# Fitting a nanobody to an AlpA family phage regulatory protein

How does a binder grip a surface that is oily in some places and charged in others? Nonpolar side chains gain from being buried together, while charged groups give up favorable contact with water when a partner covers them. The site here mixes both kinds across a few short strands, loops and helices, so each binder side chain has to be weighed for shape and charge together.

The target is an AlpA family phage regulatory protein from Paraburkholderia, or possibly one domain of it, and the binder is a 126-residue nanobody. All structures here are models, and every effect on binding is a prediction drawn from them, not a measurement.

Target sequence: MSAAQSAPRASLPSEGFVCRNQLLEVIPFSASTLARRVADGSFPKPIRVSKRLNAWNVRDVRAFIDSLDANA

Starting nanobody: QVQLVESGGGLVQAGGSLRLSCAASGRISSSEIFGWFRQAPGKEREIVGAIFVVVGEIYYADSVRGRVTISRDYAQNTVYLQMNSLKPEDTAVYYCAALDSSRRGGEPYDESAWYWGQGTQVTVSS

Predicted starting complex, target first:
Amino acid sequence: MSAAQSAPRASLPSEGFVCRNQLLEVIPFSASTLARRVADGSFPKPIRVSKRLNAWNVRDVRAFIDSLDANA
Amino acid sequence: QVQLVESGGGLVQAGGSLRLSCAASGRISSSEIFGWFRQAPGKEREIVGAIFVVVGEIYYADSVRGRVTISRDYAQNTVYLQMNSLKPEDTAVYYCAALDSSRRGGEPYDESAWYWGQGTQVTVSS
């Protein structure tokens, strides 16, 4: 058997919402990096579902990813 | 323009089971998150669980994990909360809520982005 590859990151769905754990599988941030960038505005803010559950609209996440490809 | 109607509440003995339904009308079929919340007398409203419809992920609060199941009938536009092994501390008004994919983070009144039902009372006697 060949050596196992690193676990692939989950693909971002075409629409809907993702929770933090799903988001961290798509974006290469630690949980603390995500929290900091949300707080300082360098990553899209979530919708707060509850005190312990946030959701990100996939459209916002995709726009962020697209902006990385377009950086100068 | 979205309405949610909960049903299935009532009085039940401790250790019993109850199935709540949340029927949706309007544009709820395009909603991407359905949630169940509850509020006991004198307490803040708390999440019971939620389903992220597109990705199929379901969240359960720790206080109910292992005792509840959320399911969805997409064709009937209905979300269910099956509750088992009920305890007196589960006594509360239970609310269904929905959030569709048009909602974005950072908008004013993020908590008001949800559509809420009127609630259904669940009472668990000891």

Residues are numbered sequentially along each chain, not by an antibody scheme. In each step a script edits the parent sequence, meaning the best design so far, and the variant is compared with that parent.

## CDR2 and CDR3 along the target's strands and loops

Step 1 is F52W, in CDR2. The nanobody's F52 lies against five target residues: F17, V18 and C19 in a loop, and L53 and A55 in a strand. The edit is predicted to be deleterious. The variant has no reliable modeled pose, so its contacts cannot be read, but tryptophan's double ring may be too large for a spot that holds a single ring.

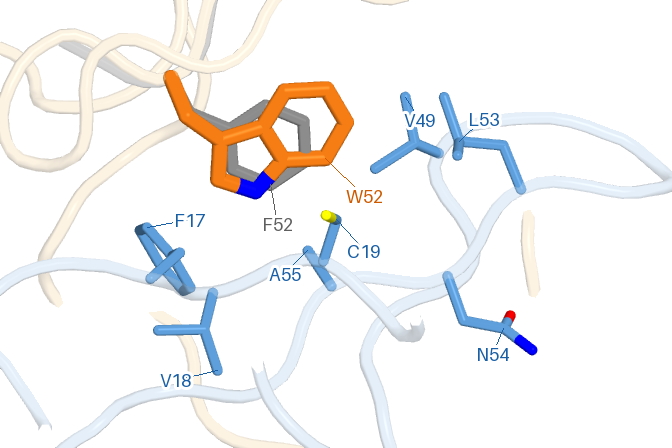
F52W beside target F17, V18, C19, L53 and A55, with the old side chain gray, the new one orange and target residues blue, as in all the close-ups. These views use one predicted model apiece and draw its polar contacts as dashes; the description keeps to bonds found in a majority of the models.

Step 2 makes S101W in CDR3, where the serine forms a backbone hydrogen bond with target N57. This variant underperforms in silico, and its placement on the target is uncertain. A backbone bond does not require serine, so one possibility is that the bulky, rigid ring keeps the loop from settling.

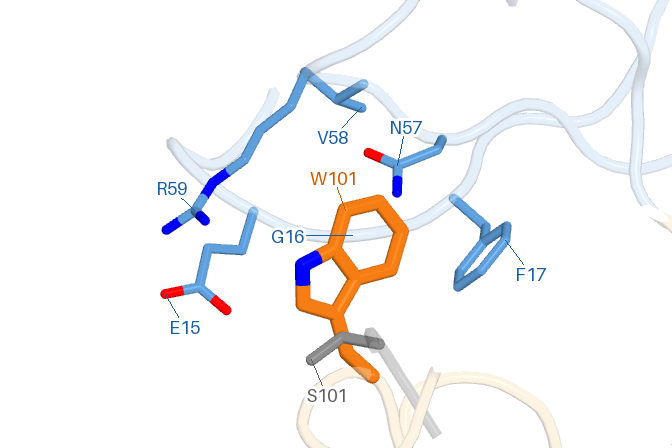
S101W with target E15, G16, F17, N57 and R59.

In step 3, A50K replaces a CDR2 alanine that only grazes target L53. Predicted binding is sharply reduced. Again no trustworthy pose emerges. A long, charged side chain beside a leucine could both crowd the interface and lose contact with water, though that is an inference from chemistry alone.

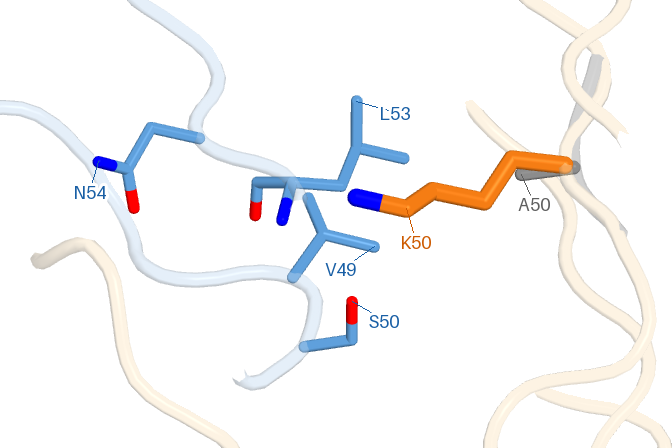
A50K near target V49, S50, L53 and N54, with the variant laid onto the earlier design's pose.

Step 4 tries F52M, exchanging the ring that rests on target F17, V18, C19, L53 and A55 for a flexible chain. The edit is expected to hurt, and the model cannot place the variant with confidence. Methionine is nonpolar too, which suggests that oiliness alone does not substitute for phenylalanine's flat shape.

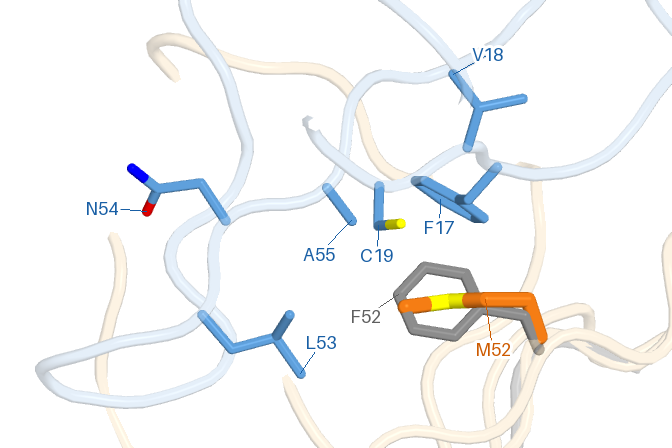
F52M among target F17, V18, C19, L53 and A55.

## CDR1, CDR2 and the loop around target F17

Step 5 is E32G, in CDR1. The glutamate leans on target G16 and F17, with its negative charge close to that of target E15. Predicted binding is improved. Glycine makes only faint contact with F17, while the nanobody's S101 gains a backbone hydrogen bond to target R59. Relief of the repulsion between two acids is the likeliest explanation, perhaps helped by glycine's flexibility. E32G joins the parent sequence.

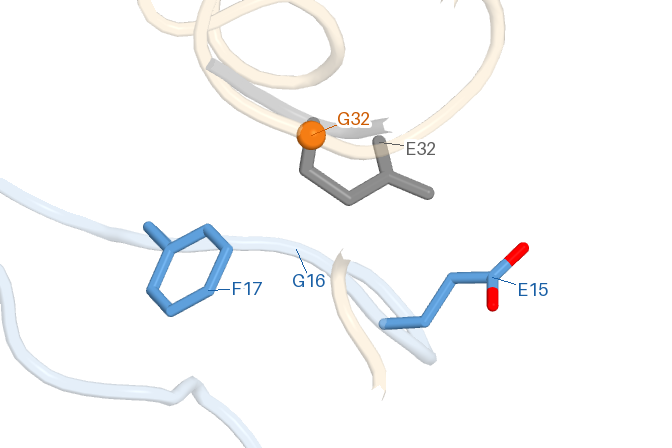
E32G next to target E15, G16 and F17.

Step 6 combines F52I, Y59K and G105D. In the parent, F52 covers its five target residues, Y59 rests on target L53, and G105 brushes target K45, P46, I47 and D60. The trio is inferior by the score.

The nanobody's I52 keeps F17, C19 and L53 but loses V18 and A55. Its K59 still touches L53, and its D105 forms a salt bridge with target R59. Other contacts shift too, including the loss of the backbone bond from nanobody R103 to target N57. Thinner packing at position 52 is a plausible cause, but the three edits cannot be separated.

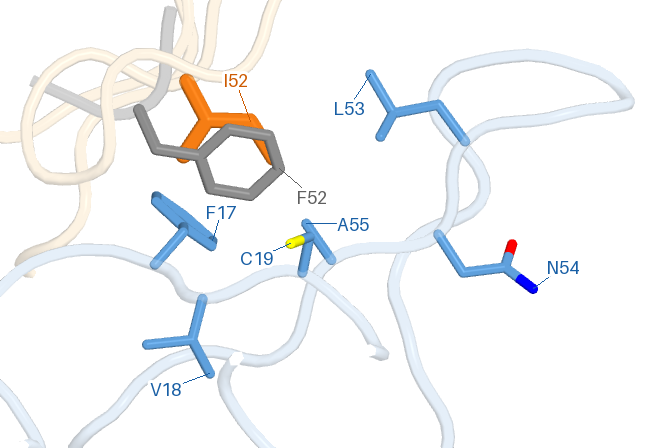
F52I with target F17, V18, C19, L53 and A55.

Step 7, I33L, rearranges the branching of a CDR1 side chain that sits against target F17. It is predicted to be neutral. Leucine holds on to F17 and also reaches target V49, but nanobody S101 loses its bond to target R59 and nanobody R104 leaves target N57. The gain and losses may cancel, and the parent keeps isoleucine.

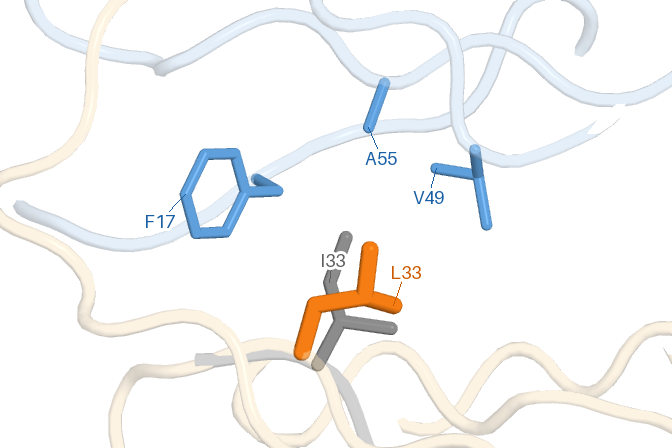
I33L near target F17, V49 and A55.

Step 8 brings E57T to CDR2, where the glutamate has only glancing contact with target C19 and Q22. Predicted binding is essentially unchanged, and the edit is not kept. Threonine does form a hydrogen bond with Q22. Such a bond may largely replace bonds to water, leaving little net gain.

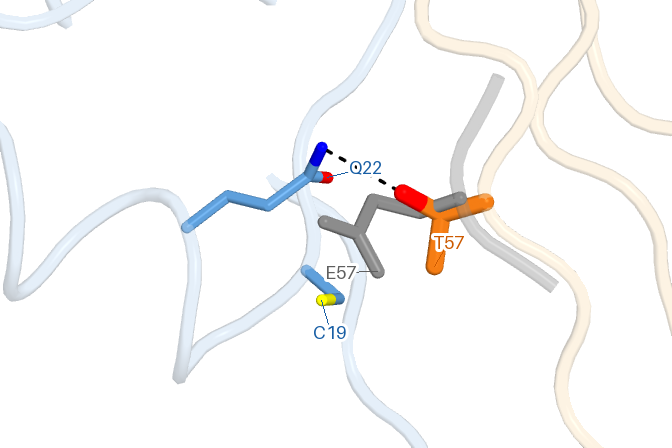
E57T with target C19 and Q22.

Step 9 makes three edits: G32P, V54I and G105Y. Beforehand, G32 skims target F17, V54 rests on target P13, and G105 lightly touches target K45, P46, I47 and D60. Together they are expected to hurt.

Each new side chain finds target surface: P32 on F17, I54 on P13, E15 and G16, and Y105 on I47. However, nanobody S101 loses its backbone bonds to target N57 and R59, and nanobody S31 comes off target E15. The added bulk may displace the loops, though no single edit can be blamed.

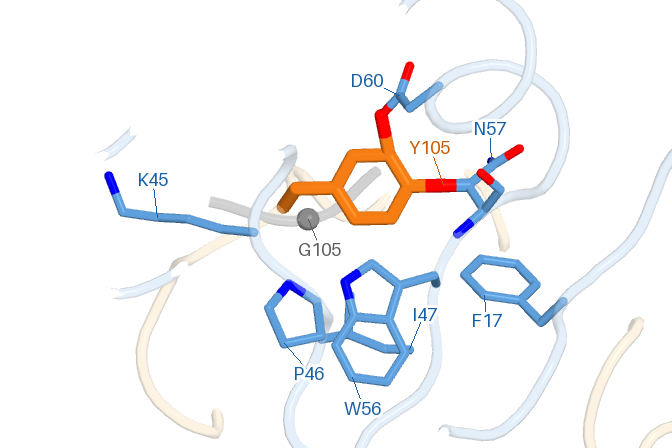
G105Y beside target K45, P46, I47, N57 and D60.

Step 10 applies F52W to the parent that now carries G32. The phenylalanine still contacts target F17, V18, C19, L53 and A55. The variant underperforms in silico by a wide margin. Tryptophan touches the same five residues, but the salt bridge between nanobody framework residue D62 and target R52 disappears. The larger ring may shift how the nanobody sits, so touching the same neighbors need not mean fitting them as well.

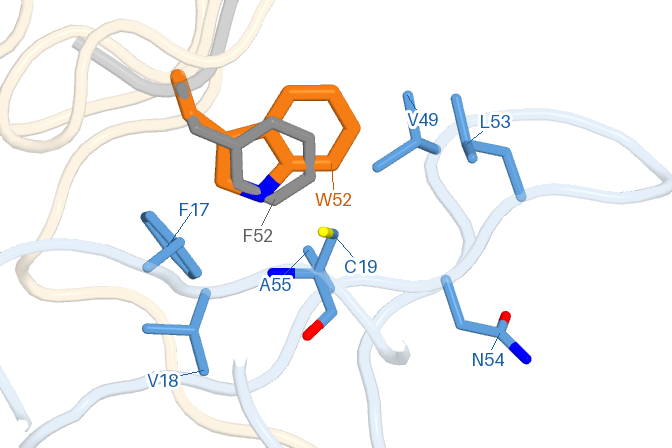
F52W against target F17, V18, C19, L53 and A55.

## The rim near target P13, E15 and Q22

Step 11 is V54A, trimming the CDR2 valine that lies on target P13. The edit is predicted to be beneficial. Alanine keeps the P13 contact, while nanobody S101 loses its backbone bond to target R59. These contacts do not explain the gain, although a smaller side chain might let CDR2 settle more comfortably. V54A is carried forward.

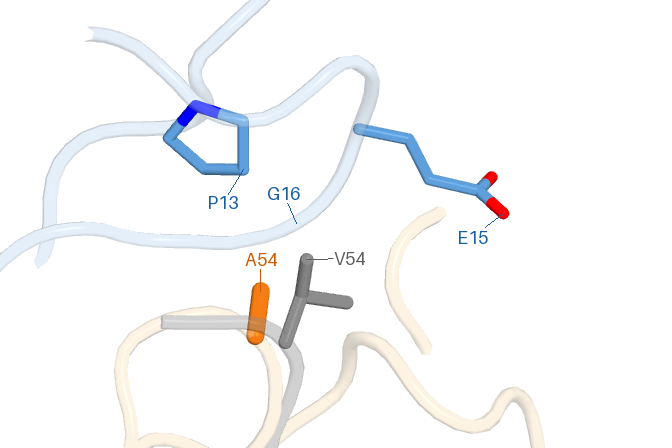
V54A near target P13, E15 and G16.

In step 12, S31A removes the hydroxyl from a CDR1 serine that touches target E15. The variant is level with its parent by the score and is set aside. Alanine has no persistent target contact, suggesting that the serine contributes little.

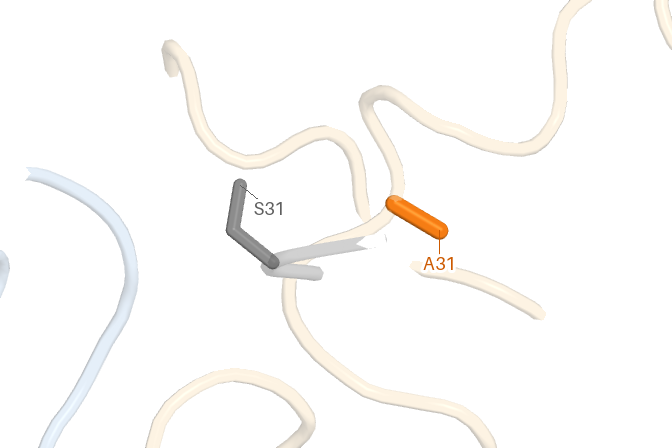
S31A, with the old binder laid onto the new pose and no target residue close enough to be drawn.

Step 13 groups F52V, S101R and R103K. The old F52 spans its usual five target residues, while S101 and R103 each make a backbone hydrogen bond to target N57. Predicted binding is reduced.

Both backbone bonds survive. The new R101 lies against target E15 and forms a salt bridge with it, and nanobody E57 gains a hydrogen bond to target Q22. But V52 reaches only target F17 and C19. The lost nonpolar packing may outweigh the polar gains, although this variant cannot show what each edit does alone.

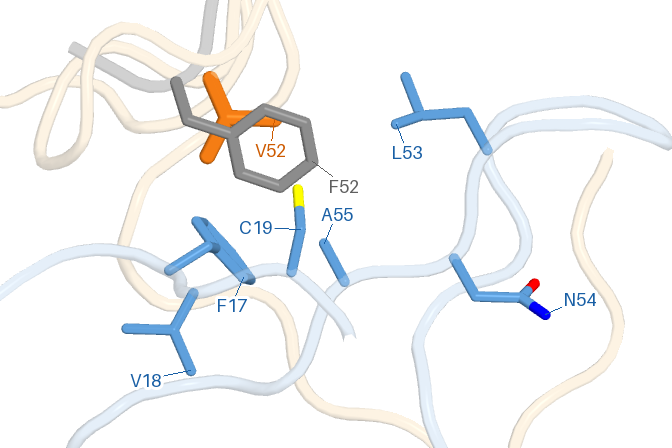
F52V with target F17, V18, C19, L53 and A55.

Step 14, G56D, adds an acid at a CDR2 position with no lasting target contact. It is expected neither to help nor to hurt, and glycine stays. Aspartate also finds no steady partner, so its charge probably remains in water.

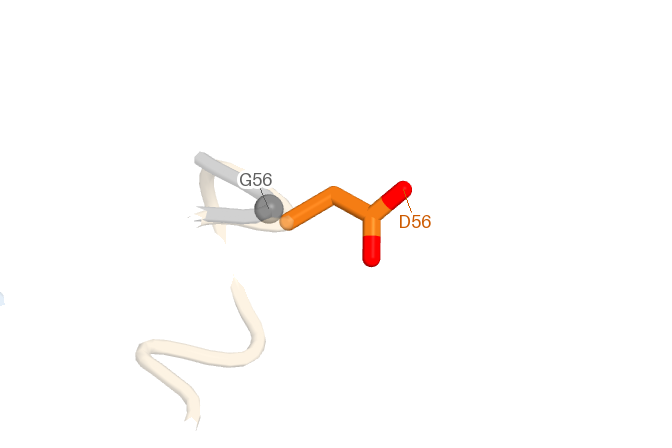
G56D, with no target residue close enough to be drawn.

Step 15 introduces S31I, E57D and S101K. In this parent, S31 touches target E15, E57 leans on target Q22, and S101 bonds through its backbone to target N57. The variant outperforms its parent in silico.

The new I31 has no stable target contact, and D57 both touches Q22 and hydrogen bonds to it. K101 keeps the N57 bond while lying along target E15 and forming a salt bridge with it. That pairing is an attractive explanation, since it gives an acid a positive partner on a flexible stalk. Arginine made the same bridge in step 13, where F52 was also replaced. Still, no edit here is isolated, and all three enter the parent sequence together.

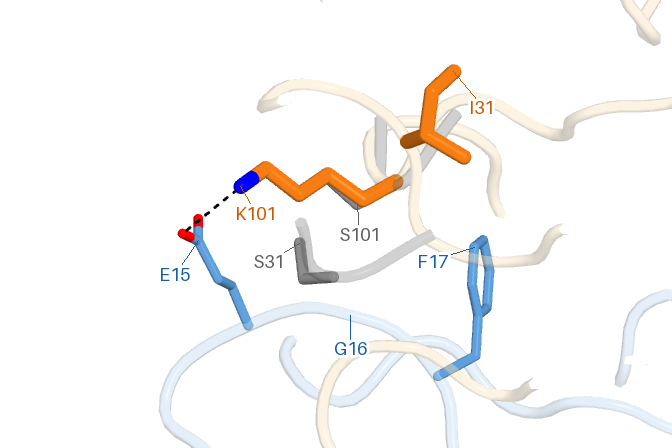
S101K and S31I with target E15, G16 and F17.

## The three loops around the nonpolar patch

Step 16 consists of I28T, I33L and R103S. I28 has no steady target partner, I33 rests on target F17, and R103 makes a backbone bond to target N57. The set is predicted to be neutral and is not adopted.

T28 likewise stays clear of the target, and L33 only grazes target F17, V49 and A55. S103 preserves the N57 bond and picks up contact with F17. Because that bond comes from the main chain, arginine may be dispensable here, though opposing effects could be hidden in the set.

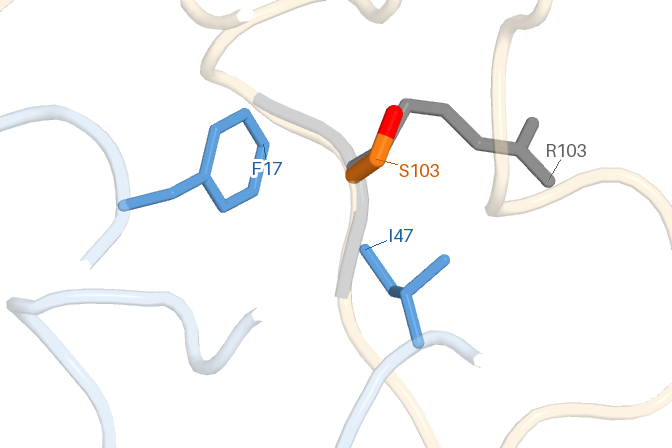
R103S near target F17 and I47.

Step 17 is A54W, enlarging the CDR2 alanine that touches target P13. The result is inferior by the score. Tryptophan contacts both P13 and target E15, so it covers more surface without benefit. With alanine already preferred to valine, this suggests that the position has little room, or that covering the acid with a nonpolar group carries a cost.

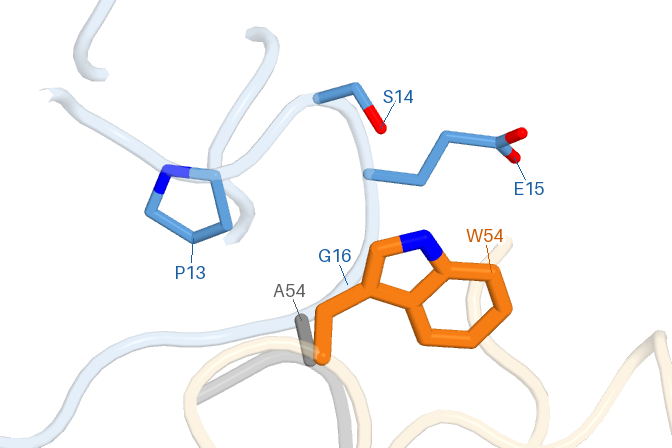
A54W beside target P13, S14, E15 and G16.

Step 18 combines F52L, R103G and G105S. F52 starts out against target F17, V18, C19, L53 and A55, R103 bonds through its backbone to target N57, and G105 skims target K45, P46, I47 and D60. The combination is predicted to be strongly deleterious.

G103 retains the backbone bond. S105 touches target P46 and adds hydrogen bonds to target D60 and the backbone of N57. L52, however, holds only V18 and C19, and nanobody D57 stops packing against target Q22. Losing F17, L53 and A55 fits the pattern of the other replacements at position 52, although the two CDR3 edits may share the cost.

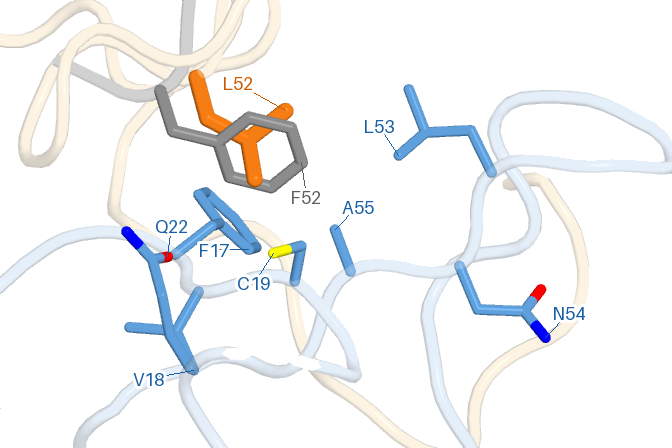
F52L among target F17, V18, C19, Q22, L53 and A55.

## The whole interface

The best design overall is the one from step 15, carrying S31I, E32G, V54A, E57D and S101K. Its predicted binding is greatly improved over the starting nanobody, and its interface is modeled with confidence.

Final nanobody: QVQLVESGGGLVQAGGSLRLSCAASGRISSIGIFGWFRQAPGKEREIVGAIFVAVGDIYYADSVRGRVTISRDYAQNTVYLQMNSLKPEDTAVYYCAALDKSRRGGEPYDESAWYWGQGTQVTVSS

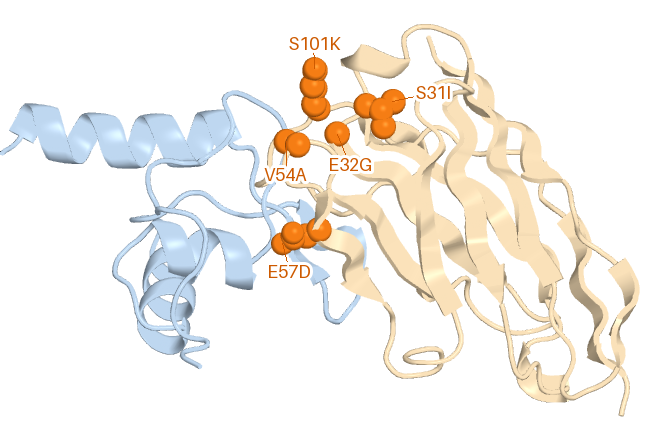
The final complex, with the target pale blue, the nanobody pale orange and the side chains that differ from the start shown as orange spheres.

## What this target wants

The predictions favor phenylalanine at nanobody position 52, spread across target F17, V18, C19, L53 and A55. Every variant that replaces it fares worse, although isoleucine, valine and leucine appear only alongside other edits. Around it, nanobody I33 and L99 cover target F17, with leucine an acceptable alternative at 33. L99 also meets target I47, while nanobody Y59, W114 and I47 rest on target L53, V49 and S50, respectively.

Near target P13 and E15, the models favor small, uncharged side chains: glycine in place of the acid at nanobody position 32, and alanine at 54. Lysine at 101 to pair with E15, and aspartate at 57 to bond with target Q22, are supported only as part of a group. The best design also keeps backbone bonds from positions 101 and 103 to target N57, along with salt bridges from nanobody D62 to target R52 and from nanobody R104 to target D60.

The predictions argue against lysine at nanobody position 50, tryptophan at 52, 54 or 101, and a negative charge next to target E15. They favor preserving the close fit of the central phenylalanine over collecting extra contacts at the edges.